Engineer: A loop phenylalanine sits amid this site on the target, the ATPase component of a Thermus branched-chain amino acid ABC transporter.

The target sequence is MLSLRGLEVRYGAHVALQGVDLDLAPGEVVAVLGANGAGKSSLLRALLGLAPARGSYRLDGEEVGPLMERGLTEALAARGLVLVPERGGVFRTLTVRENLLLGGFLRPDGRKERVQEALALFPPLAERLEQRVGTMSGGEQRMVALARALVQAPRYLLLDEPTLGLAPLFARRILESLEHFARKGVGVLLVEQNAHLALQVAQRGYVLERGRVVLEEGAQALLHHPWVQKAYLGV

The starting minibinder is MLFTYDLKVDKEKGEIDFKAKFKSRSDAQGMIMPLFINAGYGLDVDLKDDTTVEATRIDPAVDLIFGIFENTIKLYDKYLKENQ

Structure prediction before any mutation:
Amino acid sequence: MLSLRGLEVRYGAHVALQGVDLDLAPGEVVAVLGANGAGKSSLLRALLGLAPARGSYRLDGEEVGPLMERGLTEALAARGLVLVPERGGVFRTLTVRENLLLGGFLRPDGRKERVQEALALFPPLAERLEQRVGTMSGGEQRMVALARALVQAPRYLLLDEPTLGLAPLFARRILESLEHFARKGVGVLLVEQNAHLALQVAQRGYVLERGRVVLEEGAQALLHHPWVQKAYLGV
Amino acid sequence: MLFTYDLKVDKEKGEIDFKAKFKSRSDAQGMIMPLFINAGYGLDVDLKDDTTVEATRIDPAVDLIFGIFENTIKLYDKYLKENQ
């Protein structure tokens, strides 16, 4: 269980998050929704010790708030946190094979099996193992990023708008792959601006506005919630 | 140290630029994941050539991120020395 209570993120006088509470269970897909500037990126940064943050933060019963506050990102990663960022998340001058093999850095045991699993999840990559990732389409590069994340063997997978700029077919395929992570017991935190797509794969979601959680509901309830429908018009 | 590096900060832009030169492609390539893991969000890291790693980060928490780069550099130097 990943658990946050009273998370505050402050950049000088600017308060990006103002006491956020959030839970993420193993094997669960949870969406975090909101417009640009609502605090979604600050949330992901804080969870990795990459933001000036305070609050109660527990990973599987362990208090890790001090690691977050001290910016000890390697210690948080060692506890099974894996990020797929909005941009990049691949090594463009390296081949597909090299990108996937690098995923085993922290957990080299079983790396070969996880590479095979990743290639089964994204079959087009198996035909392009020796291709430099920088020559691939944006949708294919996103598959590489997720394939490497699988090789990293996460306990919790953090995704920052993984479908941004992708054609609908690729976006659906990326989001459907998250069910594979969840079936392995991985807790998935999915930050997305497109509520409709995210809520099709998530079990429940949080809506952020101006650094605060303004709504928390099951995905079905959120899809039909008047507040969420108003947010669609305001995005 | 088993590699040379340059780490630059522009506080006005919130920008950090890192460049490191290694003796081999294996040593250079090996630094990519430590950098990505430790500074991961928003990091643009890759091989410039066979022996050079470059990374750029733009972040409002520039002082925190700078400290993360310094720690990563120390840890990787230790790793290389222990794996000679």

Analyst: That is target Phe91, met by the binder's first helix and third strand. Every structure and binding outcome here is computed, not measured. Each variant alters the parent, the best binder so far.

Engineer: Binder loop residue Tyr41 hydrogen-bonds to target Ser41 and Asp160 and touches Arg45, Leu83 and Pro85. Tell me if p.Tyr41Glu compromises binding.

Analyst: Yes, predicted binding is compromised. Glutamate forms a salt bridge with target Arg45 but lies near Asp160, where repulsion probably outweighs that gain.

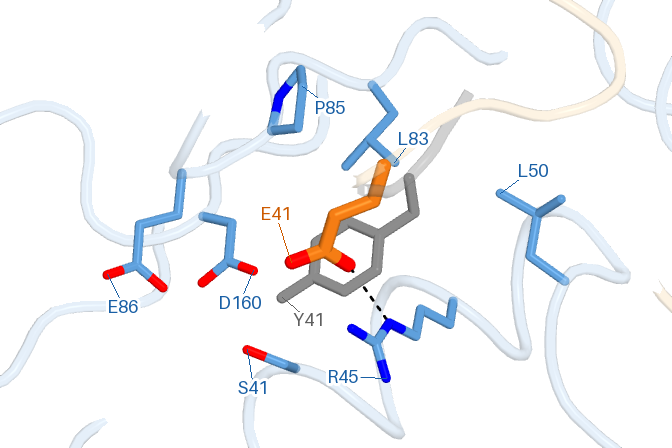
The p.Tyr41Glu site, with the old side chain gray, the new one orange, and target residues including Arg45 and Asp160 blue. Throughout, dashed lines are the polar contacts of just the one model drawn; the text follows the consensus of the predictions, so the two can differ.

Engineer: Ser26, in the binder's first helix, has no steady target contact. Is binding enhanced by p.Ser26Ala?

Analyst: No, it is predicted to be essentially unaltered, so the parent stays. Alanine makes no lasting contact either.

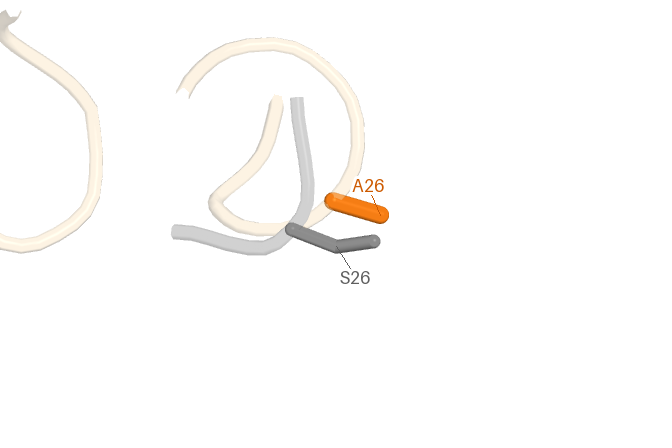
The p.Ser26Ala site, with no target residue close enough to draw.

Engineer: On that helix, Ile32 rests against target Phe91. Is p.Ile32Leu expected to enhance or reduce affinity?

Analyst: It is expected to enhance it, and becomes the parent. Leucine keeps Phe91 and adds target Leu94, which binder Gln29 now touches too. Branching farther from the backbone may suit this nonpolar patch.

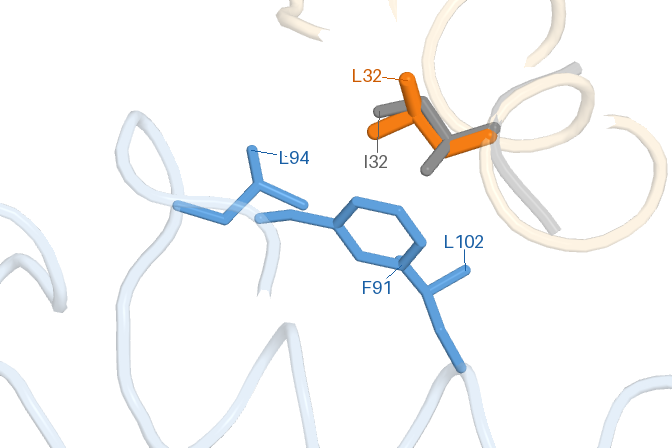
The p.Ile32Leu substitution beside target Phe91, Leu94 and Leu102.

Engineer: Binder Leu32 now spans target Phe91 and Leu94. If p.Leu32Trp were the only difference, would binding remain the same?

Analyst: No, modelled binding would decrease sharply. Tryptophan touches both residues, but binder Gln29 loses target Leu102 and binder Leu47 loses Leu94. Its bulk probably crowds its neighbours.

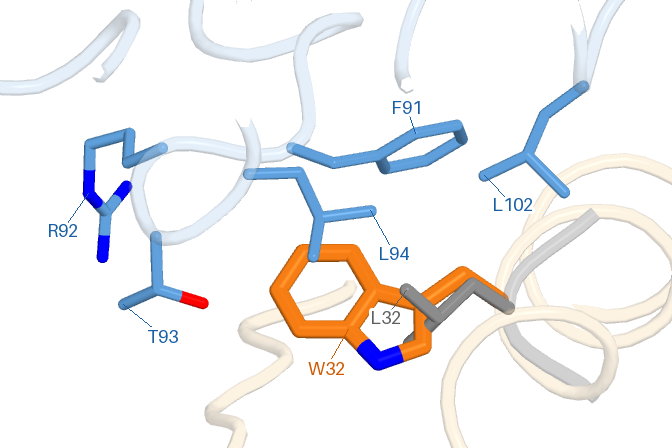
The p.Leu32Trp substitution near target Phe91, Leu94 and Leu102.

Engineer: Phe36, in the binder's first helix, contacts target Pro85, Gly89 and Phe91. With p.Phe36Ile, would the complex be more or less stable?

Analyst: Less stable, by prediction. Isoleucine retains only Phe91, apparently lacking the ring's reach across these target loop residues.

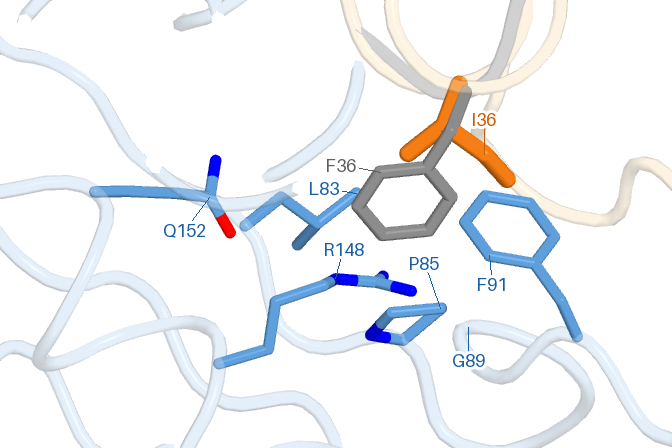
The p.Phe36Ile substitution with target Pro85, Gly89 and Phe91.

Engineer: Next along, binder Ile37 touches target Leu106. Estimate whether p.Ile37Thr improves, impairs or maintains binding.

Analyst: It improves predicted binding and is carried forward. Threonine only grazes target Thr73, Ala77 and Gln152, which explains little. The benefit may be indirect: binder Asn38 and Ile68 gain contact with target Thr73, and binder Tyr76 with target Phe105, although Asn38 loses a hydrogen bond to target Glu74.

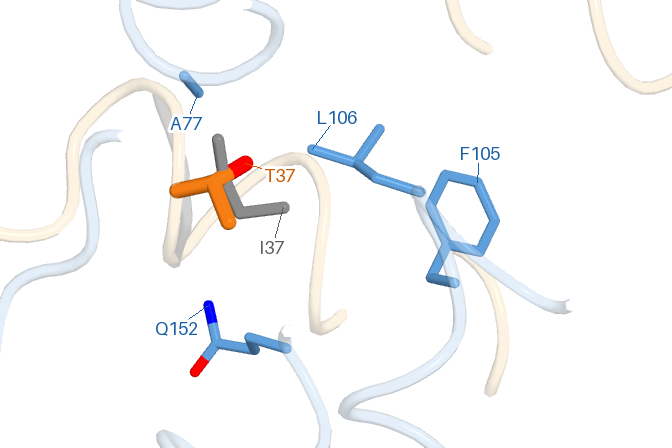
The p.Ile37Thr substitution among target Ala77, Phe105, Leu106 and Gln152.

Engineer: Binder Pro34, in the same helix, leans on target Phe105. Tell me if p.Pro34Met compromises binding.

Analyst: It doesn't; it strengthens modelled binding and joins the parent. Methionine merely brushes target Phe105 and Leu106, while binder Thr37 gains Leu106 and binder Leu47 loses a backbone hydrogen bond to target Thr93. Removing proline, which interrupts helical hydrogen bonding, may let the helix settle better.

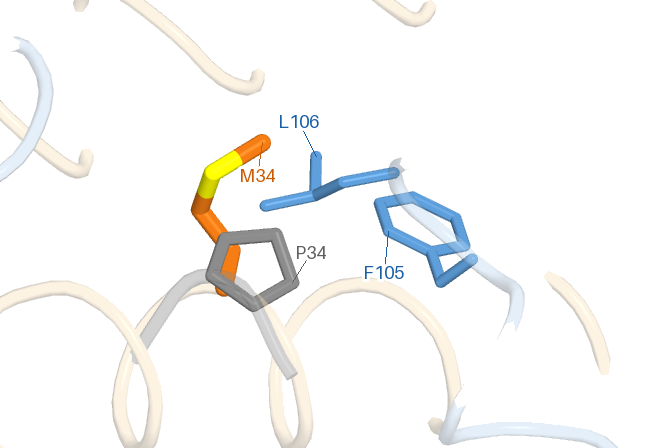
The p.Pro34Met substitution beside target Phe105 and Leu106.

Engineer: Leu47, on the binder's third strand, touches target Leu94. Is binding enhanced by p.Leu47Phe?

Analyst: No, computed binding is diminished. Phenylalanine keeps Leu94, but binder Gln29 and Leu32 lose it, and binder Asp46 loses target Phe91. The larger ring seems to displace neighbouring packing.

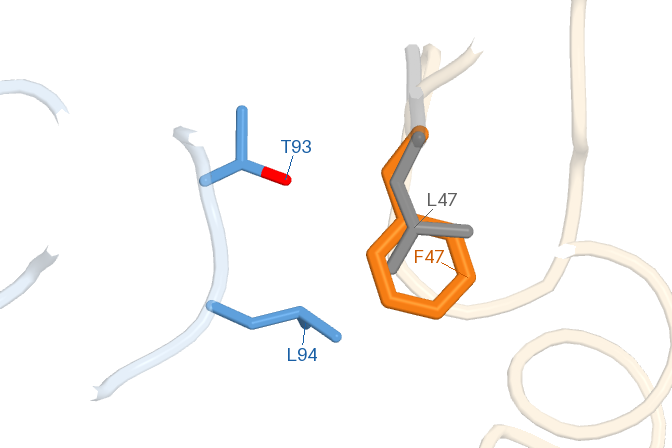
The p.Leu47Phe substitution with target Thr93 and Leu94.

Engineer: Arg25, in the binder's first helix, forms a salt bridge with target Glu98. Is p.Arg25Met expected to enhance or reduce affinity?

Analyst: It is expected to reduce it. Methionine hardly reaches Glu98, and binder Gln29 loses its hydrogen bond there. The charge pair probably anchors this end of the helix.

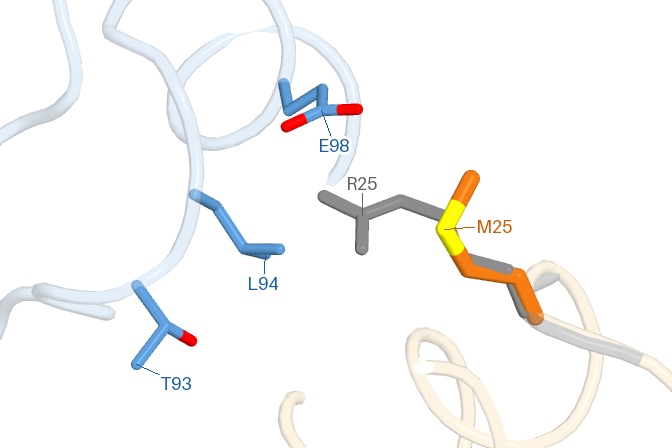
The p.Arg25Met substitution near target Thr93, Leu94 and Glu98.

Engineer: Binder Tyr41 now lies against target Ser41, Leu44, Arg45 and Leu83, hydrogen-bonding to Asp160. With p.Tyr41Leu alone, would binding remain the same?

Analyst: Yes, about the same in the prediction, so tyrosine stays. Leucine contacts target Leu44, Arg45, Leu48 and Leu83. Nonpolar packing plausibly offsets the lost hydrogen bond, without the repulsion glutamate brings.

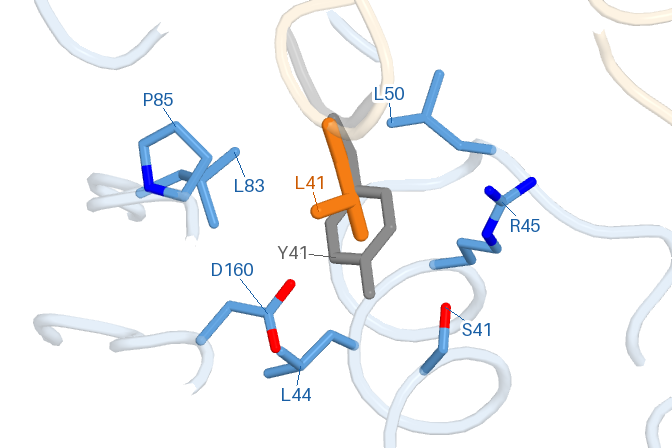
The p.Tyr41Leu substitution among target Leu44, Arg45, Leu83 and Asp160.

Engineer: Leu75, in the binder's second helix, touches target Glu74. Would p.Leu75Tyr make the complex more or less stable?

Analyst: Less stable, as modelled. Tyrosine still touches Glu74, but binder Asn71 loses its hydrogen bond there. That bond also disappears harmlessly with p.Ser26Ala, so the contacts leave this unexplained.

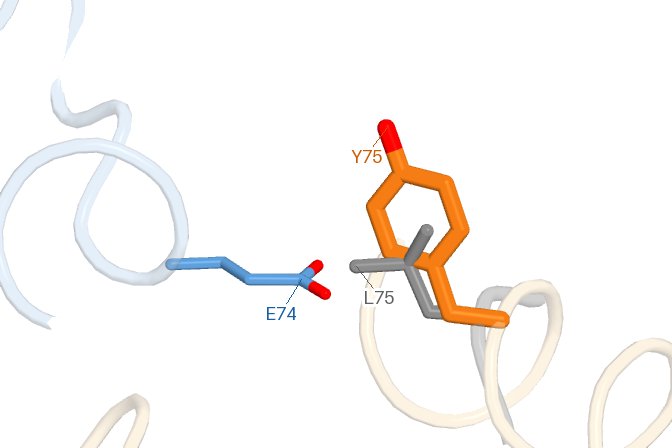
The p.Leu75Tyr substitution beside target Glu74.

Engineer: On that helix, binder Ile68 meets target Thr73. Estimate whether p.Ile68Asn improves, impairs or maintains binding.

Analyst: It roughly maintains predicted binding and is not retained. Asparagine hydrogen-bonds to Thr73 and the backbone of target Gly71, perhaps an even trade for the lost packing.

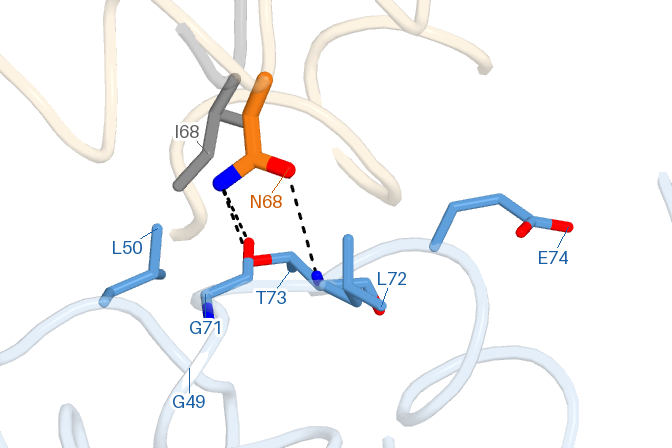
The p.Ile68Asn substitution near target Gly71 and Thr73.

Engineer: Asp46, on the binder's third strand, touches target Phe91 and hydrogen-bonds to Thr93 and the Arg92 backbone. Tell me if p.Asp46Glu compromises binding.

Analyst: No, computed binding is intact, though the parent keeps aspartate. Glutamate retains only packing against Thr93, but binder Leu47 regains its backbone hydrogen bond there, which may compensate.

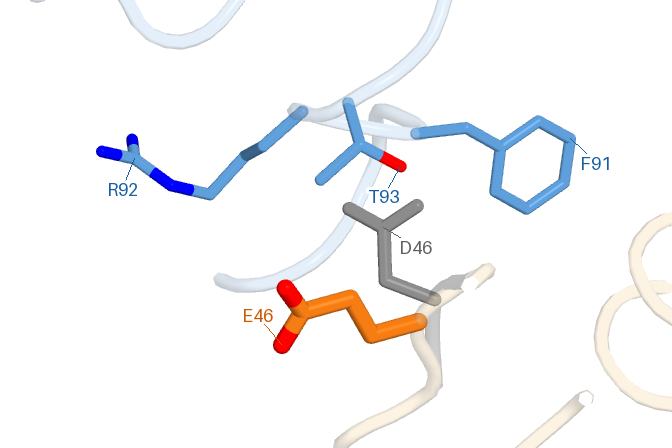
The p.Asp46Glu substitution with target Phe91, Arg92 and Thr93.

Engineer: Binder Leu32 still bridges target Phe91 and Leu94. Is binding enhanced by p.Leu32Ser?

Analyst: No, it is predicted to be greatly diminished. Serine reaches only Phe91, and binder Gln29 loses target Leu94 and Glu98. Taken with isoleucine and tryptophan, this suggests the patch needs a nonpolar side chain of leucine's size and shape.

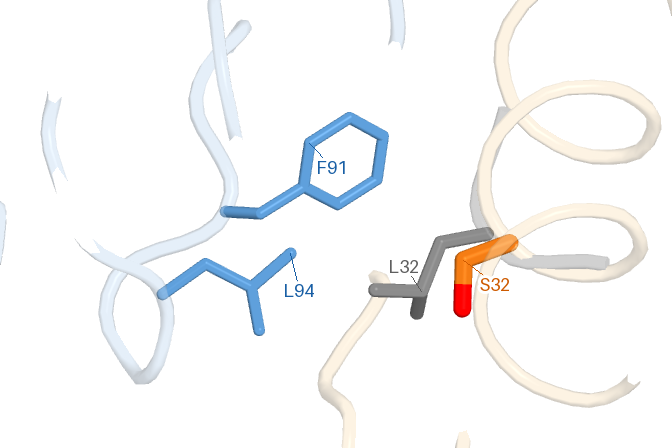
The p.Leu32Ser substitution beside target Phe91 and Leu94.

Engineer: Binder Phe36 currently contacts target Pro85, Gly89, Phe91 and Arg148. Is p.Phe36Arg expected to enhance or reduce affinity?

Analyst: It is expected to reduce it severely. Arginine keeps Gly89 and Phe91 and hydrogen-bonds to the target's Val90 backbone, but loses Pro85 and brings positive charge near Arg148. Repulsion probably compounds the loss of the ring.

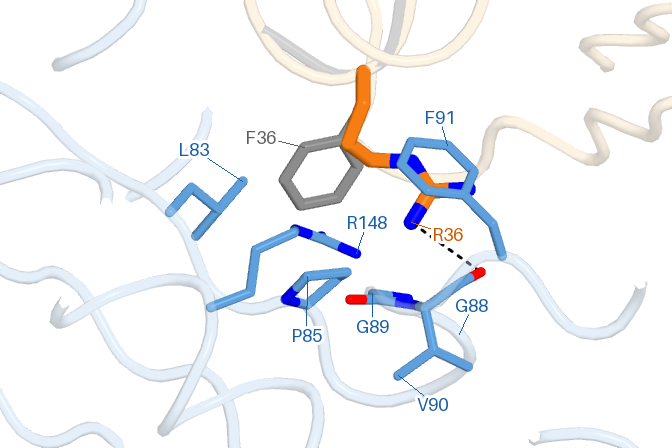
The p.Phe36Arg substitution among target Pro85, Val90, Phe91 and Arg148.

Engineer: Which design is best overall?

Analyst: The one carrying p.Ile32Leu/p.Pro34Met/p.Ile37Thr, predicted to bind far better than the start, with a confidently modelled interface.

Its sequence is MLFTYDLKVDKEKGEIDFKAKFKSRSDAQGMLMMLFTNAGYGLDVDLKDDTTVEATRIDPAVDLIFGIFENTIKLYDKYLKENQ

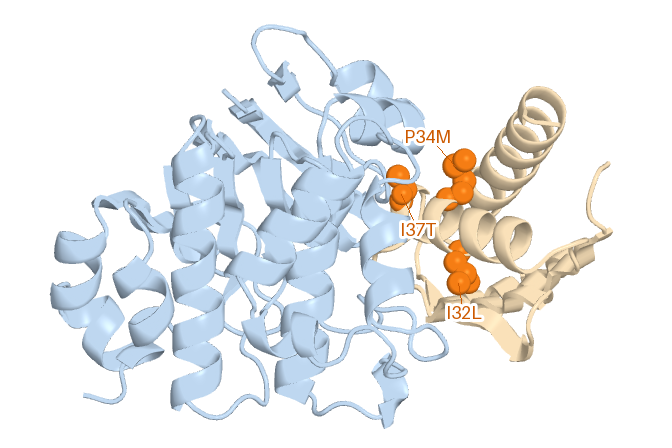
The final complex, with the target pale blue, the binder pale orange and the substituted side chains as orange spheres.

Engineer: What does this target want from a binder?

Analyst: The predictions favor well-fitted nonpolar packing around target Phe91, with leucine at binder position 32 reaching target Leu94 and phenylalanine at 36 reaching target Pro85. On the same binder helix, they favor arginine at 25 opposite target Glu98, methionine over proline at 34, and threonine over isoleucine at 37. Binder position 41 accepts tyrosine or leucine, 46 either acidic residue, and 68 isoleucine or asparagine.

They disfavor like charges beside target Asp160 and Arg148, a tiny or oversized side chain at binder position 32, losing the ring at 36, and aromatic replacements for binder Leu47 and Leu75.